Swapping side chains in a minibinder against an archaeal DUF1844 protein

The target was a DUF1844 domain-containing protein from a Thorarchaeota archaeon, and the sequence used may represent a single domain. The site was a helical surface where hydrophobic side chains lay among charged ones, many of them acidic.

Target sequence: MNENEIDILAEKVAIAIIDKLFEAGNLEISHFPPASEEEIMIGELGRLMTLMSTYEDKEEYEKAAIIKRKIEILQNKYNKK

Starting minibinder, 76 residues: SSHRGALIGFRKSVSVIKRRLKRARRLGPSSLSPKEVAKYLSLLRTLISVGERLGAKKSDIREAKNLVRFVKREFQ

A model of the two together, with the target as the first chain:
């Protein structure tokens, strides 16, 4: 997954969360502010870290290396801001 | 909510980092290059800063801070 795909995924996750809350019929937008960039970054970092660890446990080291690269891209993107 | 998801992500990240650092210590301090050590410290410091701003539990923050001390002691 390249850098643009990570950005698109993070945006899609945020949109999906908002849509799911509206579908539940219980949420006014004023009570649930959009996720901050930091919240999205930390949540995605946790997901990627867990996935990398899972691939390592399965001895799928090529896949784990791909996830490690995605983590580095995410960290660099956050730090450049 | 996104806040809870972020705090779960914080805890998961610290847990994975801890496991990897403990494994690296068992393999020996040379198993991590100085650049890799710097990346772990940078990542941990970012997690601590963001976690404090998001209101992560004091015990979770303390664990991350303990890992910074562990890295400095064992790999520097």
């Amino acid at each position: 997954m390249n850098e643009n795909e990570i950005d698109i995924l993070a945006e899609k996750v945020a949109i999906a969360i908002i849509d799911k809350l509206f579908e539940a019929g219980n949420l006014e937008i004023s009570h649930f502010p959009p996720a901050s960039e930091e919240e999205i970054m930390i949540g995605e970092l946790g997901r990627l870290m867990t996935l990398m660890s899972t691939y390592e446990d399965k001895e799928e080291y090529e896949k784990a290396a791909i996830i490690k690269r995605k983590i580095e891209i995410l960290q660099n993107k956050y730090n450049k801001k | 909510s996104s806040h809870r998801g972020a705090l779960i992500g914080f805890r998961k990240s610290v847990s994975v980092i801890k496991r990897r650092l403990k494994r690296a210590r068992r393999l020996g301090p040379s198993s991590l290059s100085p650049k890799e050590v710097a990346k772990y410290l940078s990542l941990l410091r970012t997690l601590i800063s963001v976690g404090e701003r998001l209101g992560a539990k004091k015990s979770d923050i303390r664990e991350a801070k303990n890992l910074v001390r562990f890295v400095k002691r064992e790999f520097q």

The binder met the site with two helices. Helix 1 ran from the target's E39, past L45 and M49, to E56 and D57, while helix 2 lay against residues including E38, I42 and L45. Every structure and outcome here was predicted by computer, and none was measured. A script chose the swaps, and each design was built on and compared with the best one so far, called the parent. Swapped residues always belong to the binder.

Design 1. H3→G, G9→F and A24→K were made together in helix 1. H3 had grazed the target's E39, G9 had lightly brushed its I42, G43 and G46, and A24 had no lasting contact. In a word, predicted binding was worse, and by a wide margin. No reliable bound pose emerged, and the starting design remained the parent. A glycine facing two target glycines suggests that the helices approached closely, leaving little room for a phenyl ring, although the other swaps may have contributed.

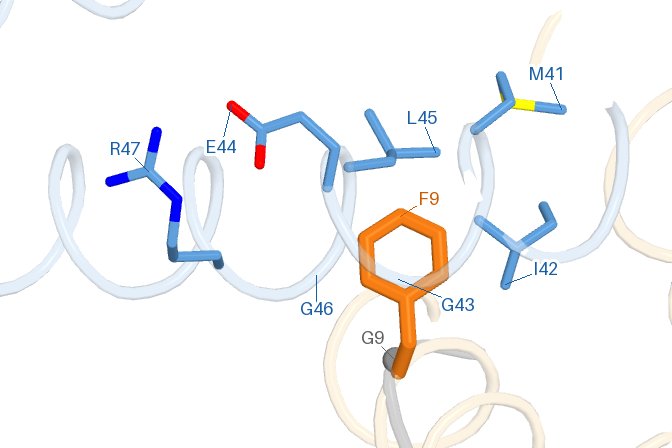
G9→F overlaid on the parent's pose near the target's I42, G43 and G46, with the old side chain gray, the new one orange and target residues blue. These views use one predicted model apiece and draw its polar contacts as dashes; some don't hold up in repeat predictions, and the text doesn't count them.

Design 2. I8→V and R19→K were both conservative swaps in helix 1. I8 had no steady contact, whereas R19 had hydrogen-bonded to the target's S53 and formed a salt bridge with its D57. When the pair was introduced into the parent, predicted binding improved, and both were carried forward. K19 made the same interactions as the arginine, and V8 stayed off the target. Lysine evidently could supply the positive charge and hydrogen-bond donor here, but the contacts did not explain the gain or show which swap produced it.

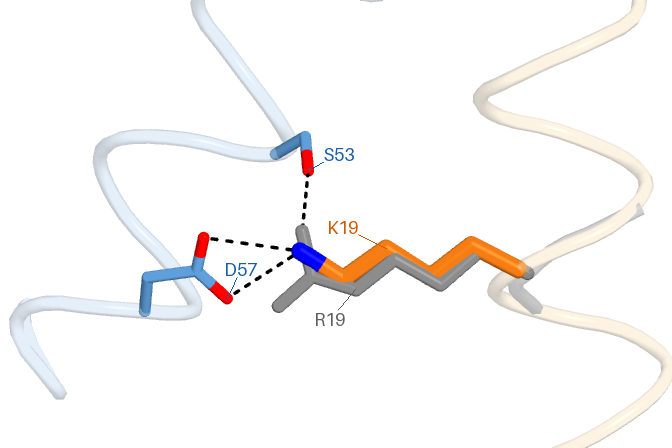
R19→K beside the target's S53 and D57.

Design 3. A6→I enlarged a helix 1 residue that had rested against the target's E39. In the presence of this swap, modelled binding appeared greatly diminished. The design had no dependable pose and was discarded. Since nothing else changed, the loss belonged to position 6. Isoleucine branches right next to the backbone and probably could not fit where alanine's methyl group had sat.

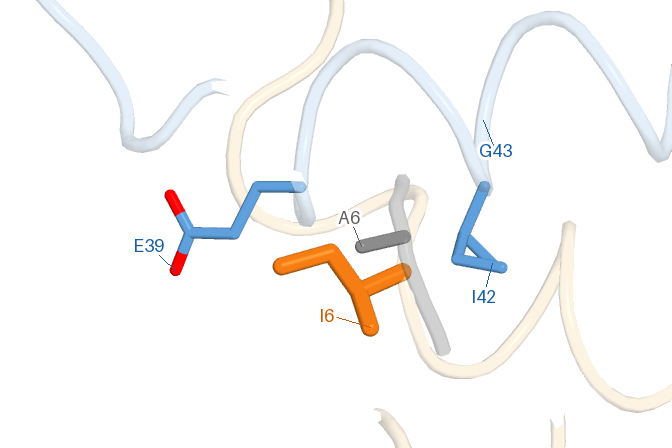
A6→I overlaid on the parent's pose, with the target's E39, I42 and G43.

Design 4. R4→E reversed a charge near the start of helix 1, where the arginine had made no steady contact with the target. The one-word verdict on predicted binding was better, and this design became the parent. E4 made no steady contact either, so any explanation had to be indirect. A negative charge in the first turn of a helix generally suits the helix dipole, and it may have stabilized this end of the binder.

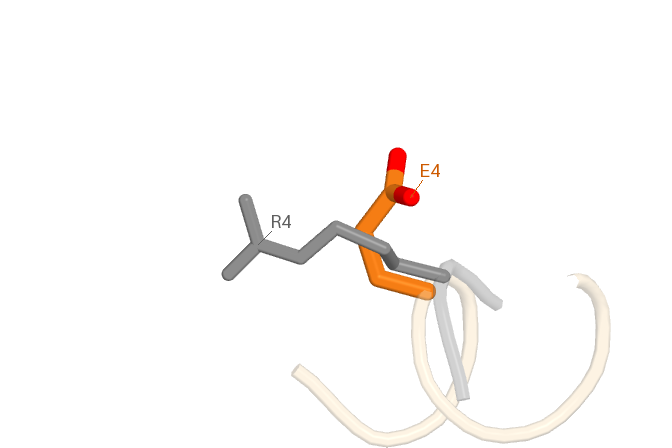
R4→E, with no target residue near enough to be drawn.

Design 5. S13→I in helix 1 was combined with V37→I and R45→N in helix 2. S13 had lain against the target's L45 and hydrogen-bonded to the backbone of its G46, while the other two had no lasting contacts. With these swaps in the parent, computed binding improved, and all three were kept. I13 nestled among the target's I42, L45, G46 and M49, and the binder's L47 gained contact with I42. The binder's I37 and N45 stayed clear of the target. Besides the serine's hydrogen bond, the binder gave up H3's hydrogen bond to E39, I17's packing on M49 and K39's salt bridge with E72. Filling a hydrophobic patch with isoleucine plausibly outweighed these losses, though that swap was never tested alone.

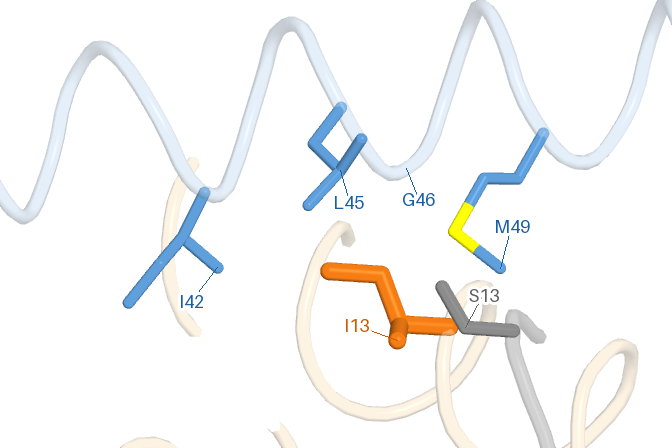
S13→I among the target's I42, L45, G46 and M49.

Design 6. G9→D and R20→L in helix 1 came with E52→R in helix 2. G9 had skimmed the target's I42, G43 and G46. R20 had packed against the target's M52 and formed a salt bridge with E56, while lying near the like charge of K68. E52 had no steady contact. With the three present, predicted binding appeared sharply reduced, no convincing pose was found, and the parent stood. Aspartate may have forced both bulk and charge into a tight gap, and leucine could offer E56 no polar partner. The damage could not be assigned to one swap.

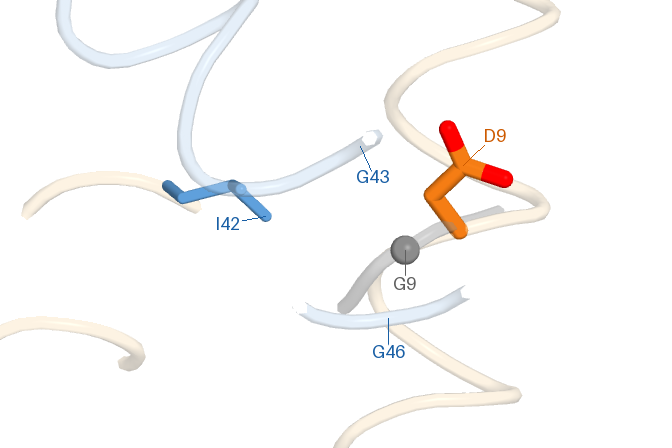
G9→D overlaid on the parent's pose, facing the target's I42, G43 and G46.

Design 7. A6→R placed a long, positive side chain where alanine had touched the target's E39. Summed up briefly, the prediction was much worse. The design lacked a credible pose and was dropped. A nearby glutamate might have seemed to invite a salt bridge, but charge pairing also needs space. As with isoleucine, size was the likely obstacle.

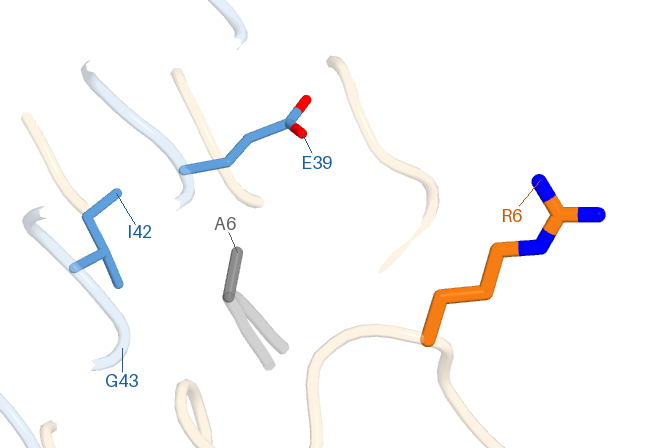
A6→R overlaid on the parent's pose, near the target's E39, I42 and G43.

Design 8. G5→A and K19→A put two alanines into helix 1. G5 had only grazed the target's G43, while K19 had held its S53 and D57. Once both were introduced, modelled binding weakened severely, and neither was kept. A5 still just brushed G43, but A19 had no steady contact. Losing the hydrogen bond and salt bridge was the likelier cause, since both arginine and lysine had provided them, although a cost from the added methyl at position 5 could not be excluded.

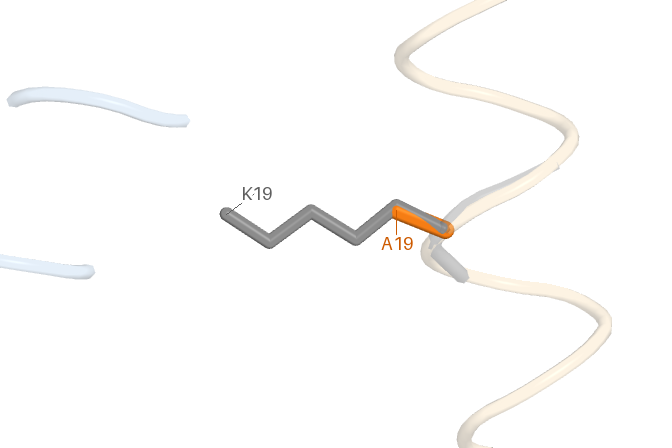
K19→A with the parent overlaid on the new pose and no target residue close enough to draw.

Design 9. A6→V was paired with R23→H, toward the opposite end of helix 1. A6 had sat against the target's E39, and R23 had formed a salt bridge with its E56. In their presence, computed binding appeared much diminished, so the parent was retained. V6 touched both E39 and I42, but the binder shifted, and H23 made no steady contact. The binder's S2 lost its hydrogen bond to E39, and R20 came off the target's M52. Valine may have wedged the helix away, while the shorter, mostly neutral histidine did not replace the salt bridge. Either could have been costly.

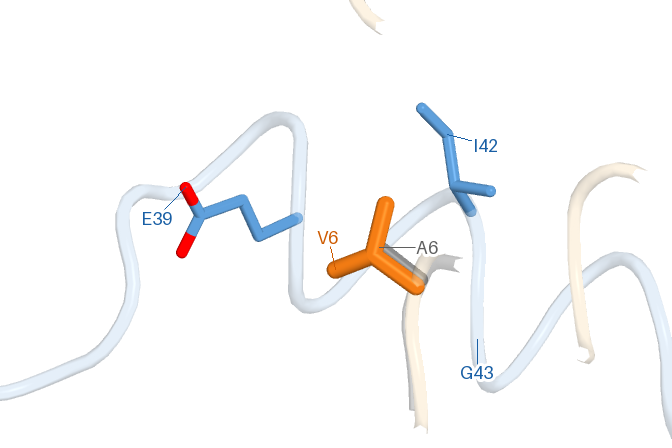
A6→V beside the target's E39, I42 and G43.

Design 10. H3→A and G9→F changed two residues that had only light contacts, H3 with the target's E39 and G9 with its I42, G43 and G46. The short verdict on predicted binding was far worse. No trustworthy pose was obtained, and the swaps were discarded. Position 3 had changed in both phenylalanine designs, so the ring's effect was not isolated. Still, each design that enlarged G9 had lost its pose, which suggested that this glycine was useful for the space it left.

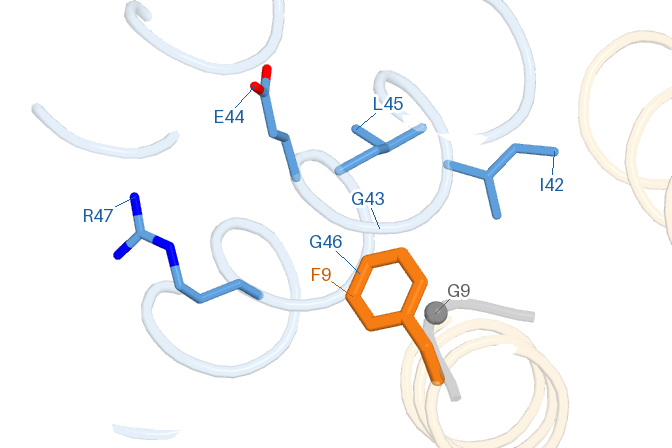
G9→F overlaid on the parent's pose, alongside the target's I42 through R47.

Design 11. A6→L replaced the alanine against the target's E39 with a side chain that branches farther from the backbone than valine or isoleucine. When it entered the parent, predicted binding was greatly weakened, and it was not kept. L6 reached E39 and I42, and the pose moved. The binder's I17 and T46 picked up the target's M49 and Y78, respectively, but S2 lost its hydrogen bond to E39 and V50 left E38. New contacts therefore did not guarantee a better fit. All four replacements for A6 were larger and all fared poorly, pointing to bulk more than to any particular shape.

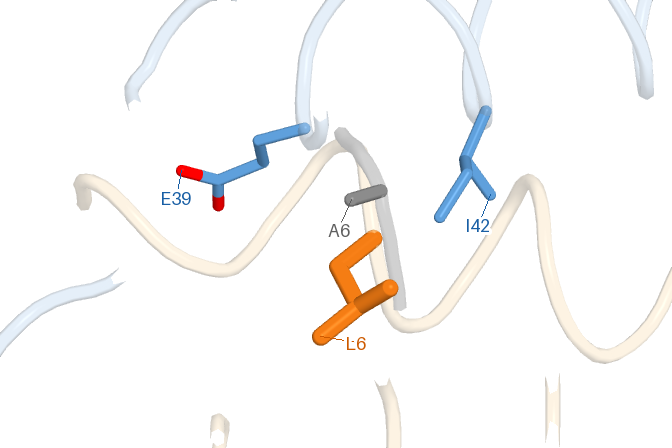
A6→L near the target's E39 and I42, with the parent overlaid on the new pose.

Design 12. R20→Y exchanged the arginine that had lain on the target's M52, paired with its E56 and sat close to its K68. With tyrosine present, modelled binding appeared unaffected, and the parent kept its arginine. Y20 packed against M52 and E56 and hydrogen-bonded to E56. The ring and hydroxyl apparently stood in for arginine's long stem and charged tip. Removing the repulsion from K68 may also have offset the lost salt bridge.

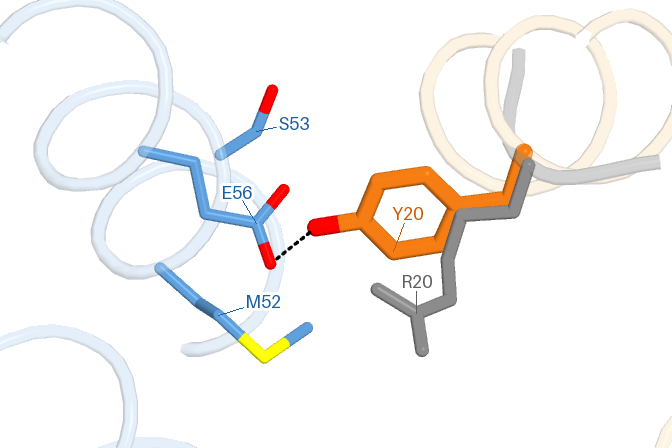
R20→Y with the target's M52, S53 and E56, the parent overlaid on the new pose.

Design 13. S2→Q in helix 1 joined E52→D and R53→V in helix 2. S2 had hydrogen-bonded to the target's E39, R53 had formed salt bridges with both its E38 and E39, and E52 had no lasting contact. In brief, the computed outcome was much worse, and the parent stayed. The binder moved, leaving Q2 just brushing E39, V53 against the target's F22, and D52 still without a partner. The binder's V50 also lost hold of E38 and I42. Removing two polar anchors from the same acidic patch probably displaced this end of the binder, though their separate costs were unknown.

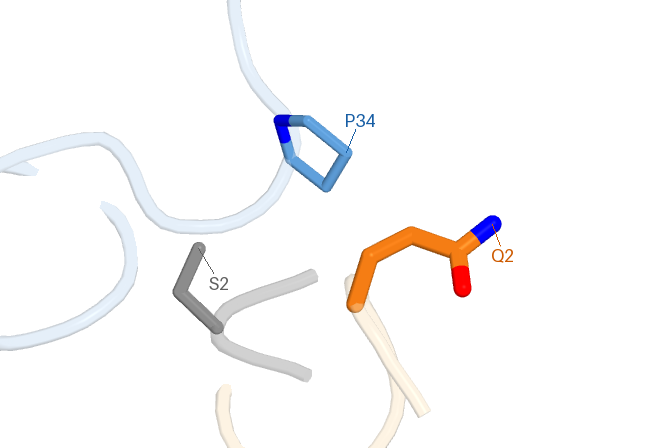
S2→Q near the target's P34, with the parent overlaid on the new pose.

Design 14. E36→P altered a residue early in helix 2 that had formed a salt bridge with the target's K68. On its introduction, predicted binding weakened drastically. The design had no reliable pose and was set aside. Proline removes the negative charge, but it also lacks a backbone amide hydrogen and can distort a helix, so this swap could not distinguish a lost salt bridge from a disturbed fold.

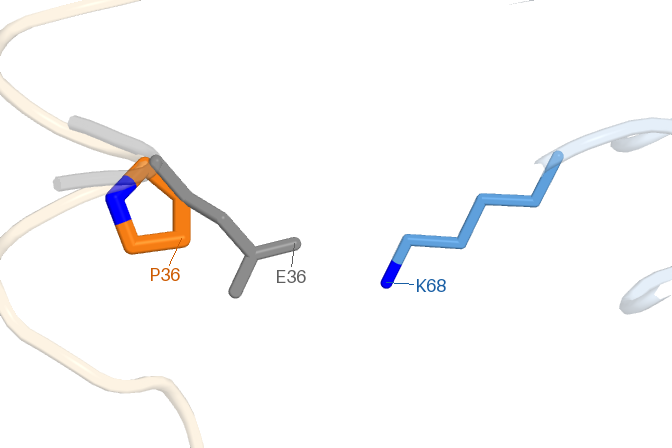
E36→P overlaid on the parent's pose, opposite the target's K68.

Design 15. N45→K restored a positive charge to a helix 2 position where asparagine had no steady contact with the target. In the presence of lysine, computed binding appeared essentially unchanged, and the parent retained N45. K45 found no steady partner either. Arginine, asparagine and lysine had all stayed off the target here, so the position probably tolerated a range of polar residues.

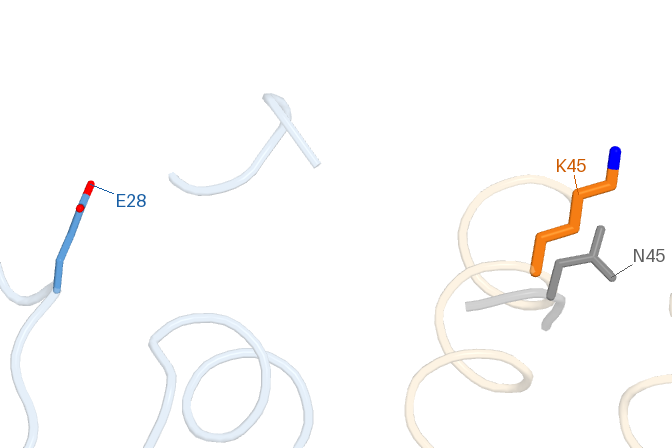
N45→K with the target's E28.

Design 16. I13→Y in helix 1 was combined with E52→N in helix 2. I13 had packed among the target's I42, L45, G46 and M49, while E52 had no lasting contact. Put in a word, predicted binding was worse, and greatly so. No dependable pose remained, and both swaps were dropped. A patch that accepted serine and isoleucine was probably too confined for tyrosine's rigid ring. However, every design that changed the binder's E52 had also fared badly, always alongside other swaps, so a role for that residue remained possible.

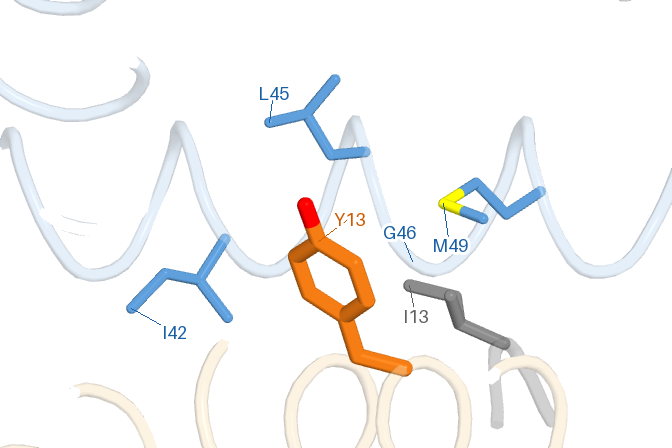
I13→Y with the target's I42, L45, G46 and M49.

The best overall was design 5, which carried R4→E, I8→V, S13→I, R19→K, V37→I and R45→N. It had a confidently modelled interface and was predicted to bind far better than the starting design.

Final sequence: SSHEGALVGFRKIVSVIKKRLKRARRLGPSSLSPKEIAKYLSLLNTLISVGERLGAKKSDIREAKNLVRFVKREFQ

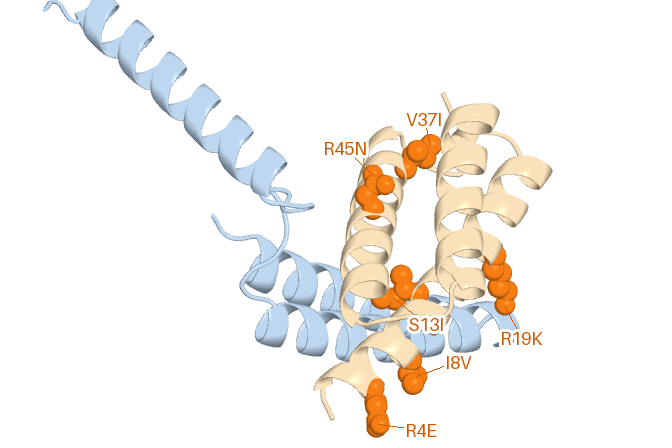
The final complex, with the target pale blue, the binder pale orange and side chains that differ from the start as orange spheres.

For this target, the predictions favored a closely fitting helix 1, with alanine at binder position 6 and glycine at 9, opposite the target's stretch from E39 to G46. They favored a medium-sized hydrophobic residue such as isoleucine at 13, on the patch formed by the target's I42, L45 and M49. The binder's V16, L43, L47 and V50 completed this packing, though they were never varied.

Around that core, the favored designs met the target's charges with polar partners. Binder S2 and R53 held the target's E38 and E39 patch, lysine or arginine at 19 reached its S53 and D57, R23 paired with its E56, and E36 with its K68. Position 20 accepted arginine or tyrosine, both able to lie on M52 and bond to E56. Away from the interface, glutamate was preferred to arginine at 4. The predictions argued most clearly against added bulk at 6 and proline at 36. With less certainty, because those swaps came in groups, they also disfavored enlarging G9, placing an aromatic ring at 13 and removing the positive charges at 19, 23 and 53.